# Meeting a Lone Tryptophan: A Helical Binder on a PadR-Family Regulator

Let's begin with a tryptophan, the only one in the target's whole sequence. It sits on a loop beside a run of arginines, so greasy surface and positive charge lie side by side. The target is a PadR family transcriptional regulator from an archaeon, and PadR proteins are DNA-binding regulators of transcription.

Target sequence: MFFGKRFRGYQTDTLSGLDILVLNIIKSHSGITGYEITQVINRRFRGLWRGSAGTIYPLLSKLAEIGFVSITEITEGNRPKKKYNITKKGVIELKNVLSDNIFPSMHSLMDYIFTIVDDFPGIKRNVETMFCSFPYHRAVDHPKINEEDLSLQNQHLIENSIKKLEHSKHELTERIKMIEKQISKSKRVLTVIKKERVVKAKNIEILDDDIYS

Starting binder: NQIEEFIKQLEKLAEEIREIIKELAKDDPDDPKVKALIEALAELITMIDFLKDGEDDGDVSDIFSFFFS

Modelled complex:
Amino acid sequence: MFFGKRFRGYQTDTLSGLDILVLNIIKSHSGITGYEITQVINRRFRGLWRGSAGTIYPLLSKLAEIGFVSITEITEGNRPKKKYNITKKGVIELKNVLSDNIFPSMHSLMDYIFTIVDDFPGIKRNVETMFCSFPYHRAVDHPKINEEDLSLQNQHLIENSIKKLEHSKHELTERIKMIEKQISKSKRVLTVIKKERVVKAKNIEILDDDIYS
Amino acid sequence: NQIEEFIKQLEKLAEEIREIIKELAKDDPDDPKVKALIEALAELITMIDFLKDGEDDGDVSDIFSFFFS
């Protein structure tokens, strides 16, 4: 994946889509319990998520172990309860995933969904339409510039448009460089494979020391 | 506004994914596609919630203006 680890679908280095959802729920509901988290997930999945305490508590333990959440134990009557809060490290990770990479992440997610739903033509078409609506397609359509307005306000608008286009150009250029590197690597691998196939097909009967010269 | 329309399109996609999960789970609740779509839906829901929570926040508005203007 040349868009980074986030753009390989739901796996970052250690976190899945459910991990990120749970982390975001905890951010939004300070002091939430594991049971309350399952209730929020069940509402958002309209009952389609079949996970339970057996799914959630290992996930929460993982988030706590890597330092994204903290645990506070409170006893209410005879029932100990664990309450979860997001840590500063967790807030930074969630911001990195969402704020800093949201549109590239959405683009990668739509591509992944498109692959999964290949057998469902109706939704595949809707995903394609959605995919074509993303900013990368709209960035090709330049806004019309008022070429006769000499105001400082119009100058500012034009300057902002130039900055946005230059940023998009830079990102596309970096992606092209990554693609070119992968093409070169694949061509080298292909050359080696073809050479090894020819050598093997000749039934090499040479048993001396010069096999590779 | 463009942000609200985009969020509505994402919510429509989430509903369509839910329908596919429902259909696949009837045949086999342990289908690998069901597991994959659950993870996809979790991420999509998170993105929708982020956009909704930040709609009044300048950071989200700036991100949208960068990509849609």

That tryptophan is the target's Trp49. In the starting model, Ile38 of the binder rests against it, along with the target's Phe45. The binder is a 69-residue minibinder. Its first two helices supply most of the contacts, and the end of the third reaches the target's Phe103. Acidic binder residues answer the arginines: Glu15 pairs with the target's Arg46, and Asp49 with its Arg44.

Everything here, structures and binding outcomes alike, is computed, not measured. Each step changes the running best, which at first is the starting binder.

## Met47→Gln

Met47 is on binder helix 2, where it lies against the target's Ile102, Ser105, Met106 and Leu109. The change swaps a greasy side chain for a polar one of similar length.

What the Met47→Gln variant does to predicted binding, relative to the running best, is essentially nothing. Gln47 keeps Ile102 and picks up Leu98. The similar size may be why the swap is tolerated. The running best keeps Met47.

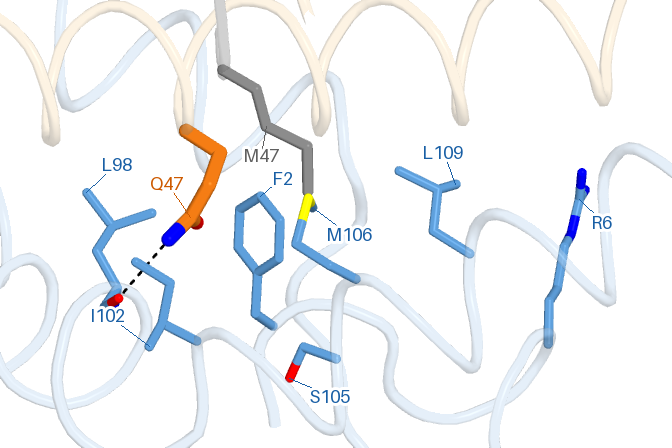
Close-up of Met47→Gln, with the old side chain gray, the new one orange, and target residues Phe2, Arg6, Leu98, Ile102, Ser105, Met106 and Leu109 blue. Throughout, dashed lines are the polar contacts of just the one model drawn; the discussion ignores those that don't recur across predictions.

## Phe6→Tyr

Phe6, near the start of binder helix 1, nestles among the target's Met106, Met130 and Phe134. Tyrosine keeps the ring and adds a hydroxyl.

Applied to the running best, Phe6→Tyr is predicted to disfavor binding. Tyr6 holds on to Phe134 but loses both methionines. A likely reason is that a polar hydroxyl suits this greasy patch poorly. Phe6 stays.

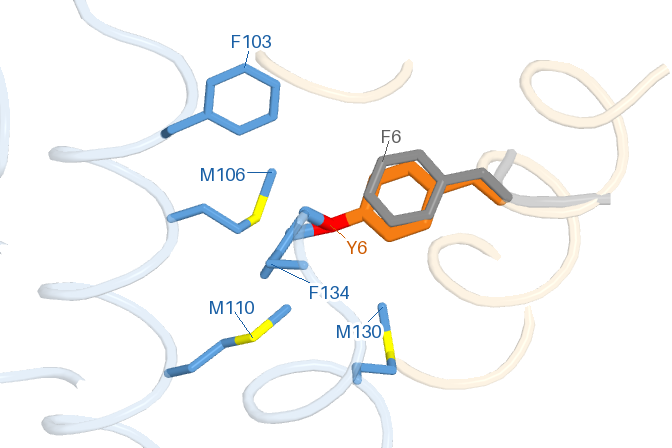
Close-up of Phe6→Tyr with target residues Phe103, Met106, Met110, Met130 and Phe134.

## Phe66→Leu

Phe66 is on binder helix 3, where its ring lies against the target's Lys164. Leucine is smaller and not aromatic.

Predicted binding after Phe66→Leu is stronger. Yet Leu66 has no lasting contact with the target in the model, so the contacts don't explain the gain. The change is carried forward, and the running best now has Leu66.

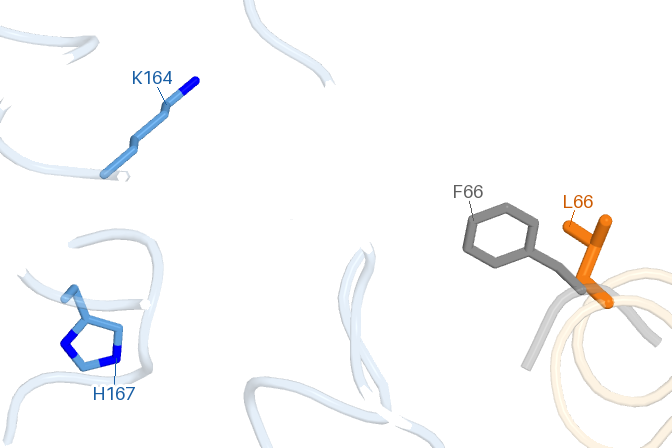
Close-up of Phe66→Leu with target residues Lys164 and His167.

## Phe6→Tyr, on the new background

The same change returns, now alongside Leu66. Here Phe6 touches the target's Met106 and Phe134.

Introduce Phe6→Tyr and what you get is, again, a predicted decline in binding. Tyr6 keeps Phe134 and gains Pro135, but Met106 is lost. The inference from before still fits: the added polarity sits badly among greasy neighbors. Phe6 stays.

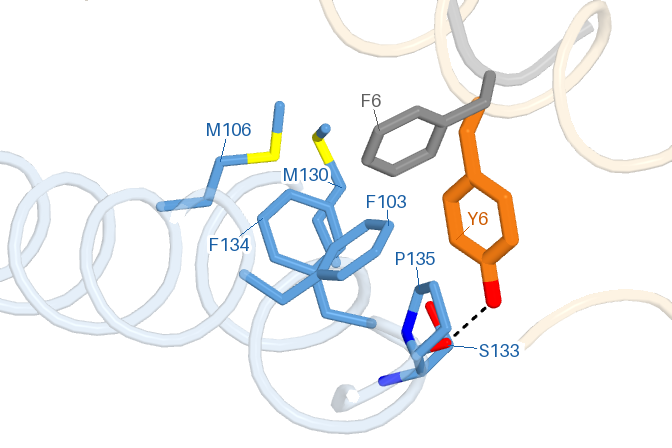
Close-up of Phe6→Tyr with target residues Phe103, Met106, Met130, Ser133, Phe134 and Pro135.

## Gln9→Met

One helical turn or so further along, Gln9 makes only glancing contact with the target's Met130. Methionine is about as long, but greasy.

What the Gln9→Met variant does to binding, relative to the running best, is reduce it, according to the prediction. That is a puzzle, because Met9 gains contacts with the target's Ser133 and Phe134. Elsewhere the binder's Leu10 lets go of Met130, but the contacts don't settle the matter. Gln9 stays.

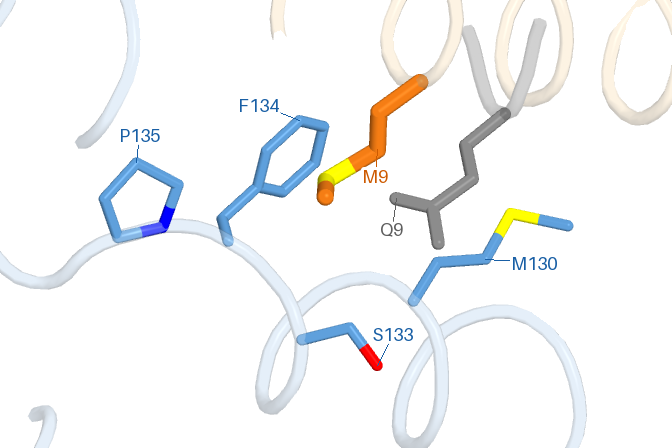
Close-up of Gln9→Met with target residues Met130, Ser133, Phe134 and Pro135.

## Arg18→Phe, Ala42→Gly and Glu43→Leu

Three changes arrive together. Arg18 hydrogen-bonds to the backbone of the target's Arg44 and lies on Leu48. Ala42 fits against Gly17, Leu18, Leu21 and Phe45. Glu43 forms salt bridges with the target's Arg6 and Arg8.

Applied to the running best, the trio is predicted to disfavor binding strongly. Phe18 covers Phe45, Arg46 and Leu48, Gly42 has only faint contact with Leu21 and Phe45, and Leu43 meets Phe3, Phe7 and Gly17. Losing the charge pairs at 43 is a plausible cost, but the three effects cannot be separated. None is kept.

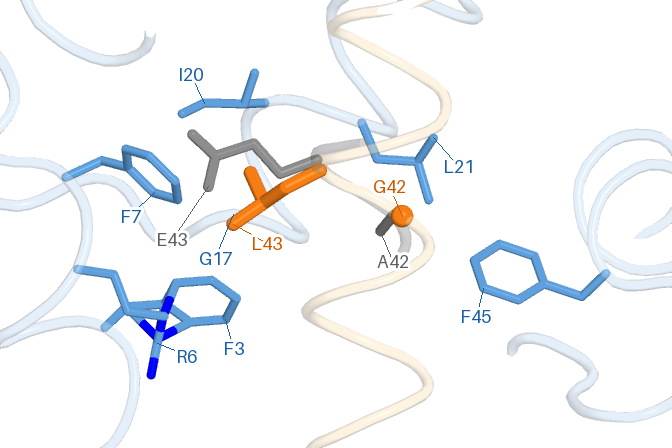
Close-up of Glu43→Leu and Ala42→Gly with target residues Phe3, Arg6, Phe7, Gly17, Ile20, Leu21 and Phe45.

## Met47→Gln, on the new background

Met47 comes up again, with Leu66 now in place. It still touches the target's Ile102, Ser105, Met106 and Leu109.

Predicted binding after Met47→Gln is about the same. Gln47 reaches Phe3, Leu98 and Ile102, and hydrogen-bonds to the backbone of Leu98. The new polar contact may offset the greasy ones given up. The running best keeps Met47.

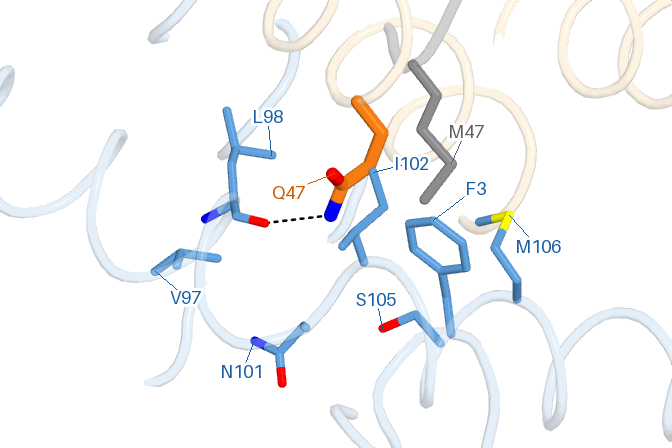
Close-up of Met47→Gln with target residues Phe3, Val97, Leu98, Asn101, Ile102, Ser105 and Met106.

## Ala36→Pro

Ala36, on binder helix 2, sits against the target's Phe3 and Ile116. Proline is a little larger and much more rigid.

Introduce Ala36→Pro and what you get is a predicted decline in binding. Pro36 loses Phe3 and only brushes Tyr112 and Ile116. Proline fits poorly within a helix, which probably contributes. Ala36 stays.

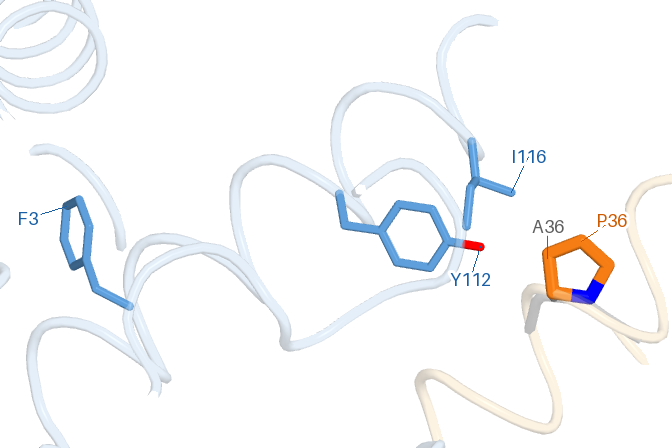
Close-up of Ala36→Pro with target residues Phe3, Tyr112 and Ile116.

## Glu23→Arg

Glu23, late in binder helix 1, has slight contact with the target's Phe120. The change reverses its charge.

What the Glu23→Arg variant does to predicted binding, relative to the running best, is reduce it by a large margin. Arg23 finds no lasting partner on the target, and contacts to Phe3 from the binder's Lys33 and Ala36 disappear. So weak an original contact doesn't explain so large a drop. Glu23 stays.

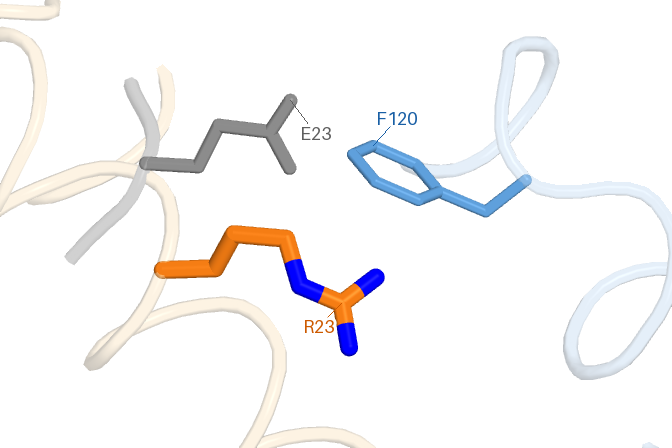
Close-up of Glu23→Arg with target residue Phe120.

## Lys33→Tyr

Lys33, on binder helix 2, touches the target's Phe3 and Ile116 and forms a salt bridge with Asp119. Tyrosine trades that charge for a ring.

Applied to the running best, Lys33→Tyr is predicted to disfavor binding strongly. Tyr33 keeps Ile116 but loses Phe3 and the salt bridge. An uncharged ring cannot replace that charge pair, though this alone may not account for the size of the drop. Lys33 stays.

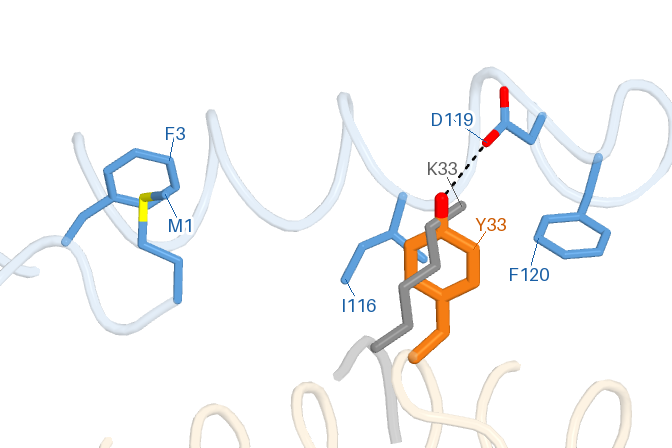
Close-up of Lys33→Tyr with target residues Met1, Phe3, Ile116, Asp119 and Phe120.

## Leu13→Phe, Leu37→Arg and Thr46→Val

Another trio. Leu13 lies among the target's Met110, Ile123 and Met130, Leu37 rests on Ile116, and Thr46 touches Ile20, Asn24 and Leu98.

Predicted binding after these three changes is far weaker, and the binder shifts its position on the target. Phe13 moves to Val127, Met130 and Phe131, Arg37 still lies on Ile116, and Val46 meets Ile20, Leu21 and Asn24. A charged side chain against greasy Ile116 is one possible cost, but no single change can be blamed. None is kept.

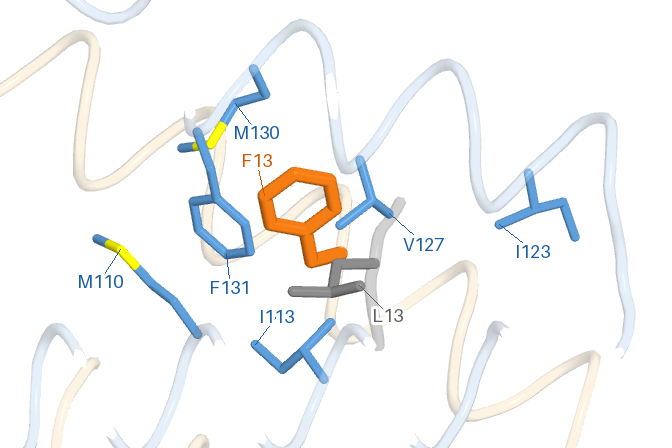
Close-up of Leu13→Phe with target residues Met110, Ile113, Ile123, Val127, Met130 and Phe131.

## Phe6→Met, Glu16→His and Lys33→Glu

This step again makes three changes. Phe6 touches the target's Met106 and Phe134. Glu16 lies on Ile123 and hydrogen-bonds to Asn126. Lys33 has the contacts we have just seen, including the bridge to Asp119.

Introduce the trio and what you get is a predicted improvement in binding, again with a shifted pose. Met6 reaches Phe134 and Pro135, His16 settles among Asn126, Val127 and Met130, and Glu33 only grazes Tyr112 and Ile116. Glu33 cannot bridge to Asp119 either, so losing that bridge need not be fatal. Which change brings the gain is unknown. All three are carried forward, joining Leu66.

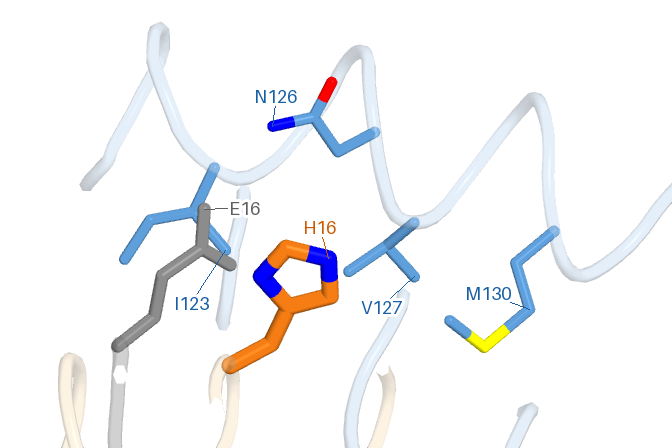
Close-up of Glu16→His with target residues Ile123, Asn126, Val127 and Met130.

## Thr46→Ser

In the new pose, Thr46 touches the target's Ile20 and Asn24. Serine keeps the hydroxyl and drops a methyl group.

What the Thr46→Ser variant does to binding, relative to the running best, is reduce it, by prediction. Ser46 hydrogen-bonds to the backbone of Leu21 but loses its contact with Ile20 and Asn24. The missing methyl is the likely cost. Thr46 stays.

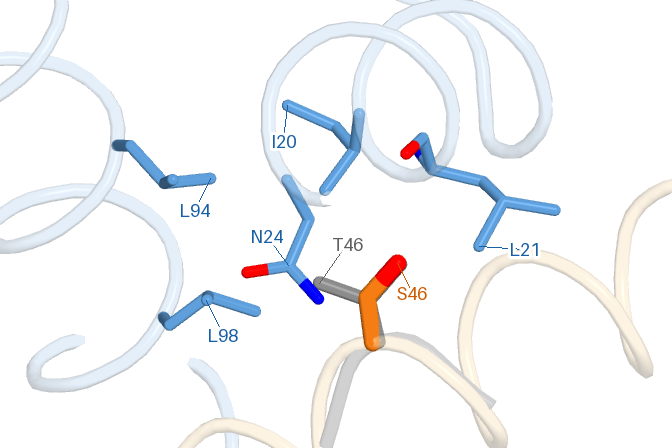
Close-up of Thr46→Ser with target residues Ile20, Leu21, Asn24, Leu94 and Leu98.

## Asp53→Glu

Asp53, toward the end of binder helix 2, hydrogen-bonds to the target's Ser28. Glutamate has the same charge on a longer arm.

Applied to the running best, Asp53→Glu is predicted to be binding-neutral. Glu53 gives up Ser28 and forms a salt bridge with Lys27. One polar contact seems to stand in for the other. The running best keeps Asp53.

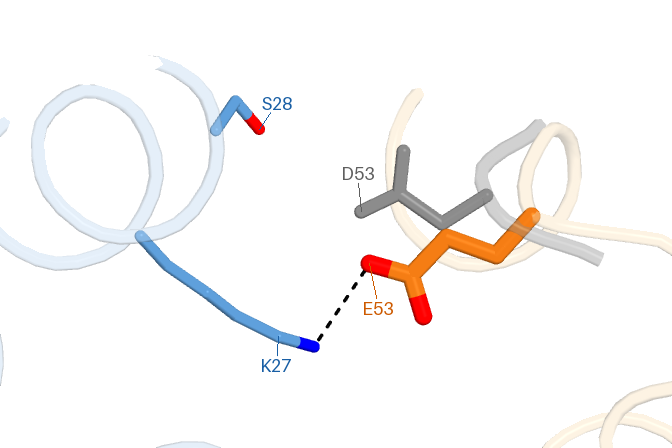
Close-up of Asp53→Glu with target residues Lys27 and Ser28.

## Phe68→Met

Phe68, close to the binder's C-terminus, lies against the target's Phe103 and Tyr136. Methionine is greasy but has no ring.

Predicted binding after Phe68→Met is about the same. Met68 has only light contact with Pro135 and His137, so the ring's own contacts seem to matter little here. The running best keeps Phe68.

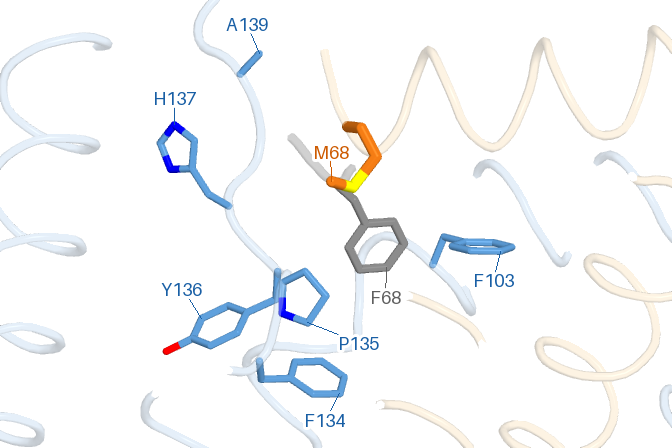
Close-up of Phe68→Met with target residues Phe103, Phe134, Pro135, Tyr136, His137 and Ala139.

## Ser69→Asn

Ser69 is the binder's last residue, in passing contact with the target's Arg138. Asparagine is larger and still polar.

Introduce Ser69→Asn and what you get is no real shift in predicted binding. Asn69 lightly meets His137 and Ala139, one marginal contact replacing another. The running best keeps Ser69.

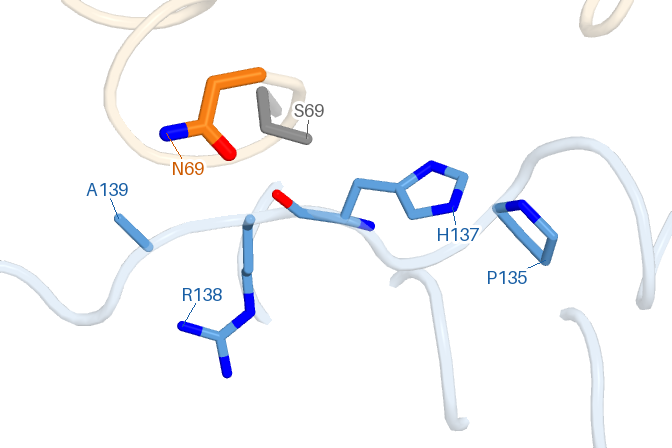
Close-up of Ser69→Asn with target residues Pro135, His137, Arg138 and Ala139.

## The design that stands

The overall best is therefore the starting binder with Phe66→Leu, Phe6→Met, Glu16→His and Lys33→Glu. Its predicted binding is far stronger than the starting binder's.

Final binder: NQIEEMIKQLEKLAEHIREIIKELAKDDPDDPEVKALIEALAELITMIDFLKDGEDDGDVSDIFSLFFS

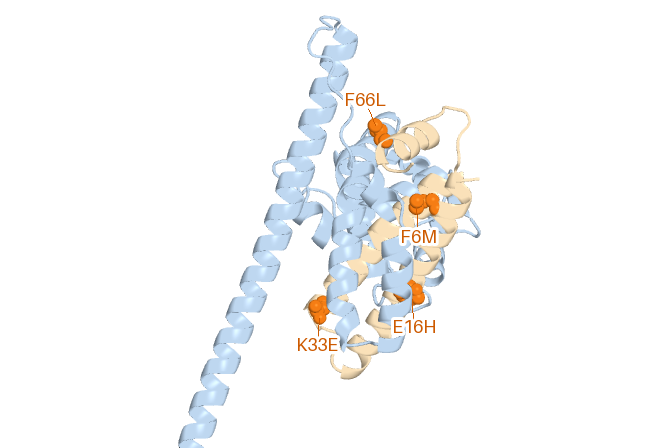
The whole final complex, target pale blue and binder pale orange, with side chains that differ from the start shown as orange spheres.

## What this target wants from a binder

The predictions favor two helices that lay greasy side chains along the target. From helix 1, Leu10, Leu13, Ile17 and Ile20 cover a stretch from Met106 to Ile123. From helix 2, Ile38, Leu41 and Ile45 meet Phe45, with Ile38 also on Trp49, while Phe50 meets Leu98 and Phe103.

Around that core, acids suit the basic patches. In the final model Glu11 and Asp49 pair with the target's Arg44, Glu15 with Arg46, and Asp59 with Lys95. These pairs were never tested one at a time.

At position 6, the predictions favor a side chain without tyrosine's hydroxyl: tyrosine loses to phenylalanine twice, and methionine appears in a winning trio. Position 46 favors threonine over serine, position 66 leucine over phenylalanine, and position 9 glutamine over methionine, the last two for reasons the contacts leave open. Position 47 accepts methionine or glutamine, and positions 53, 68 and 69 tolerate the modest swaps tried.

What to avoid, by the same predictions, is proline at 36, arginine at 23 and tyrosine at 33. Glutamate at 33 and histidine at 16 are promising but unproven individually, since they arrived together with Met6. The two losing trios also deserve caution as sets, though neither shows which of its members does the harm.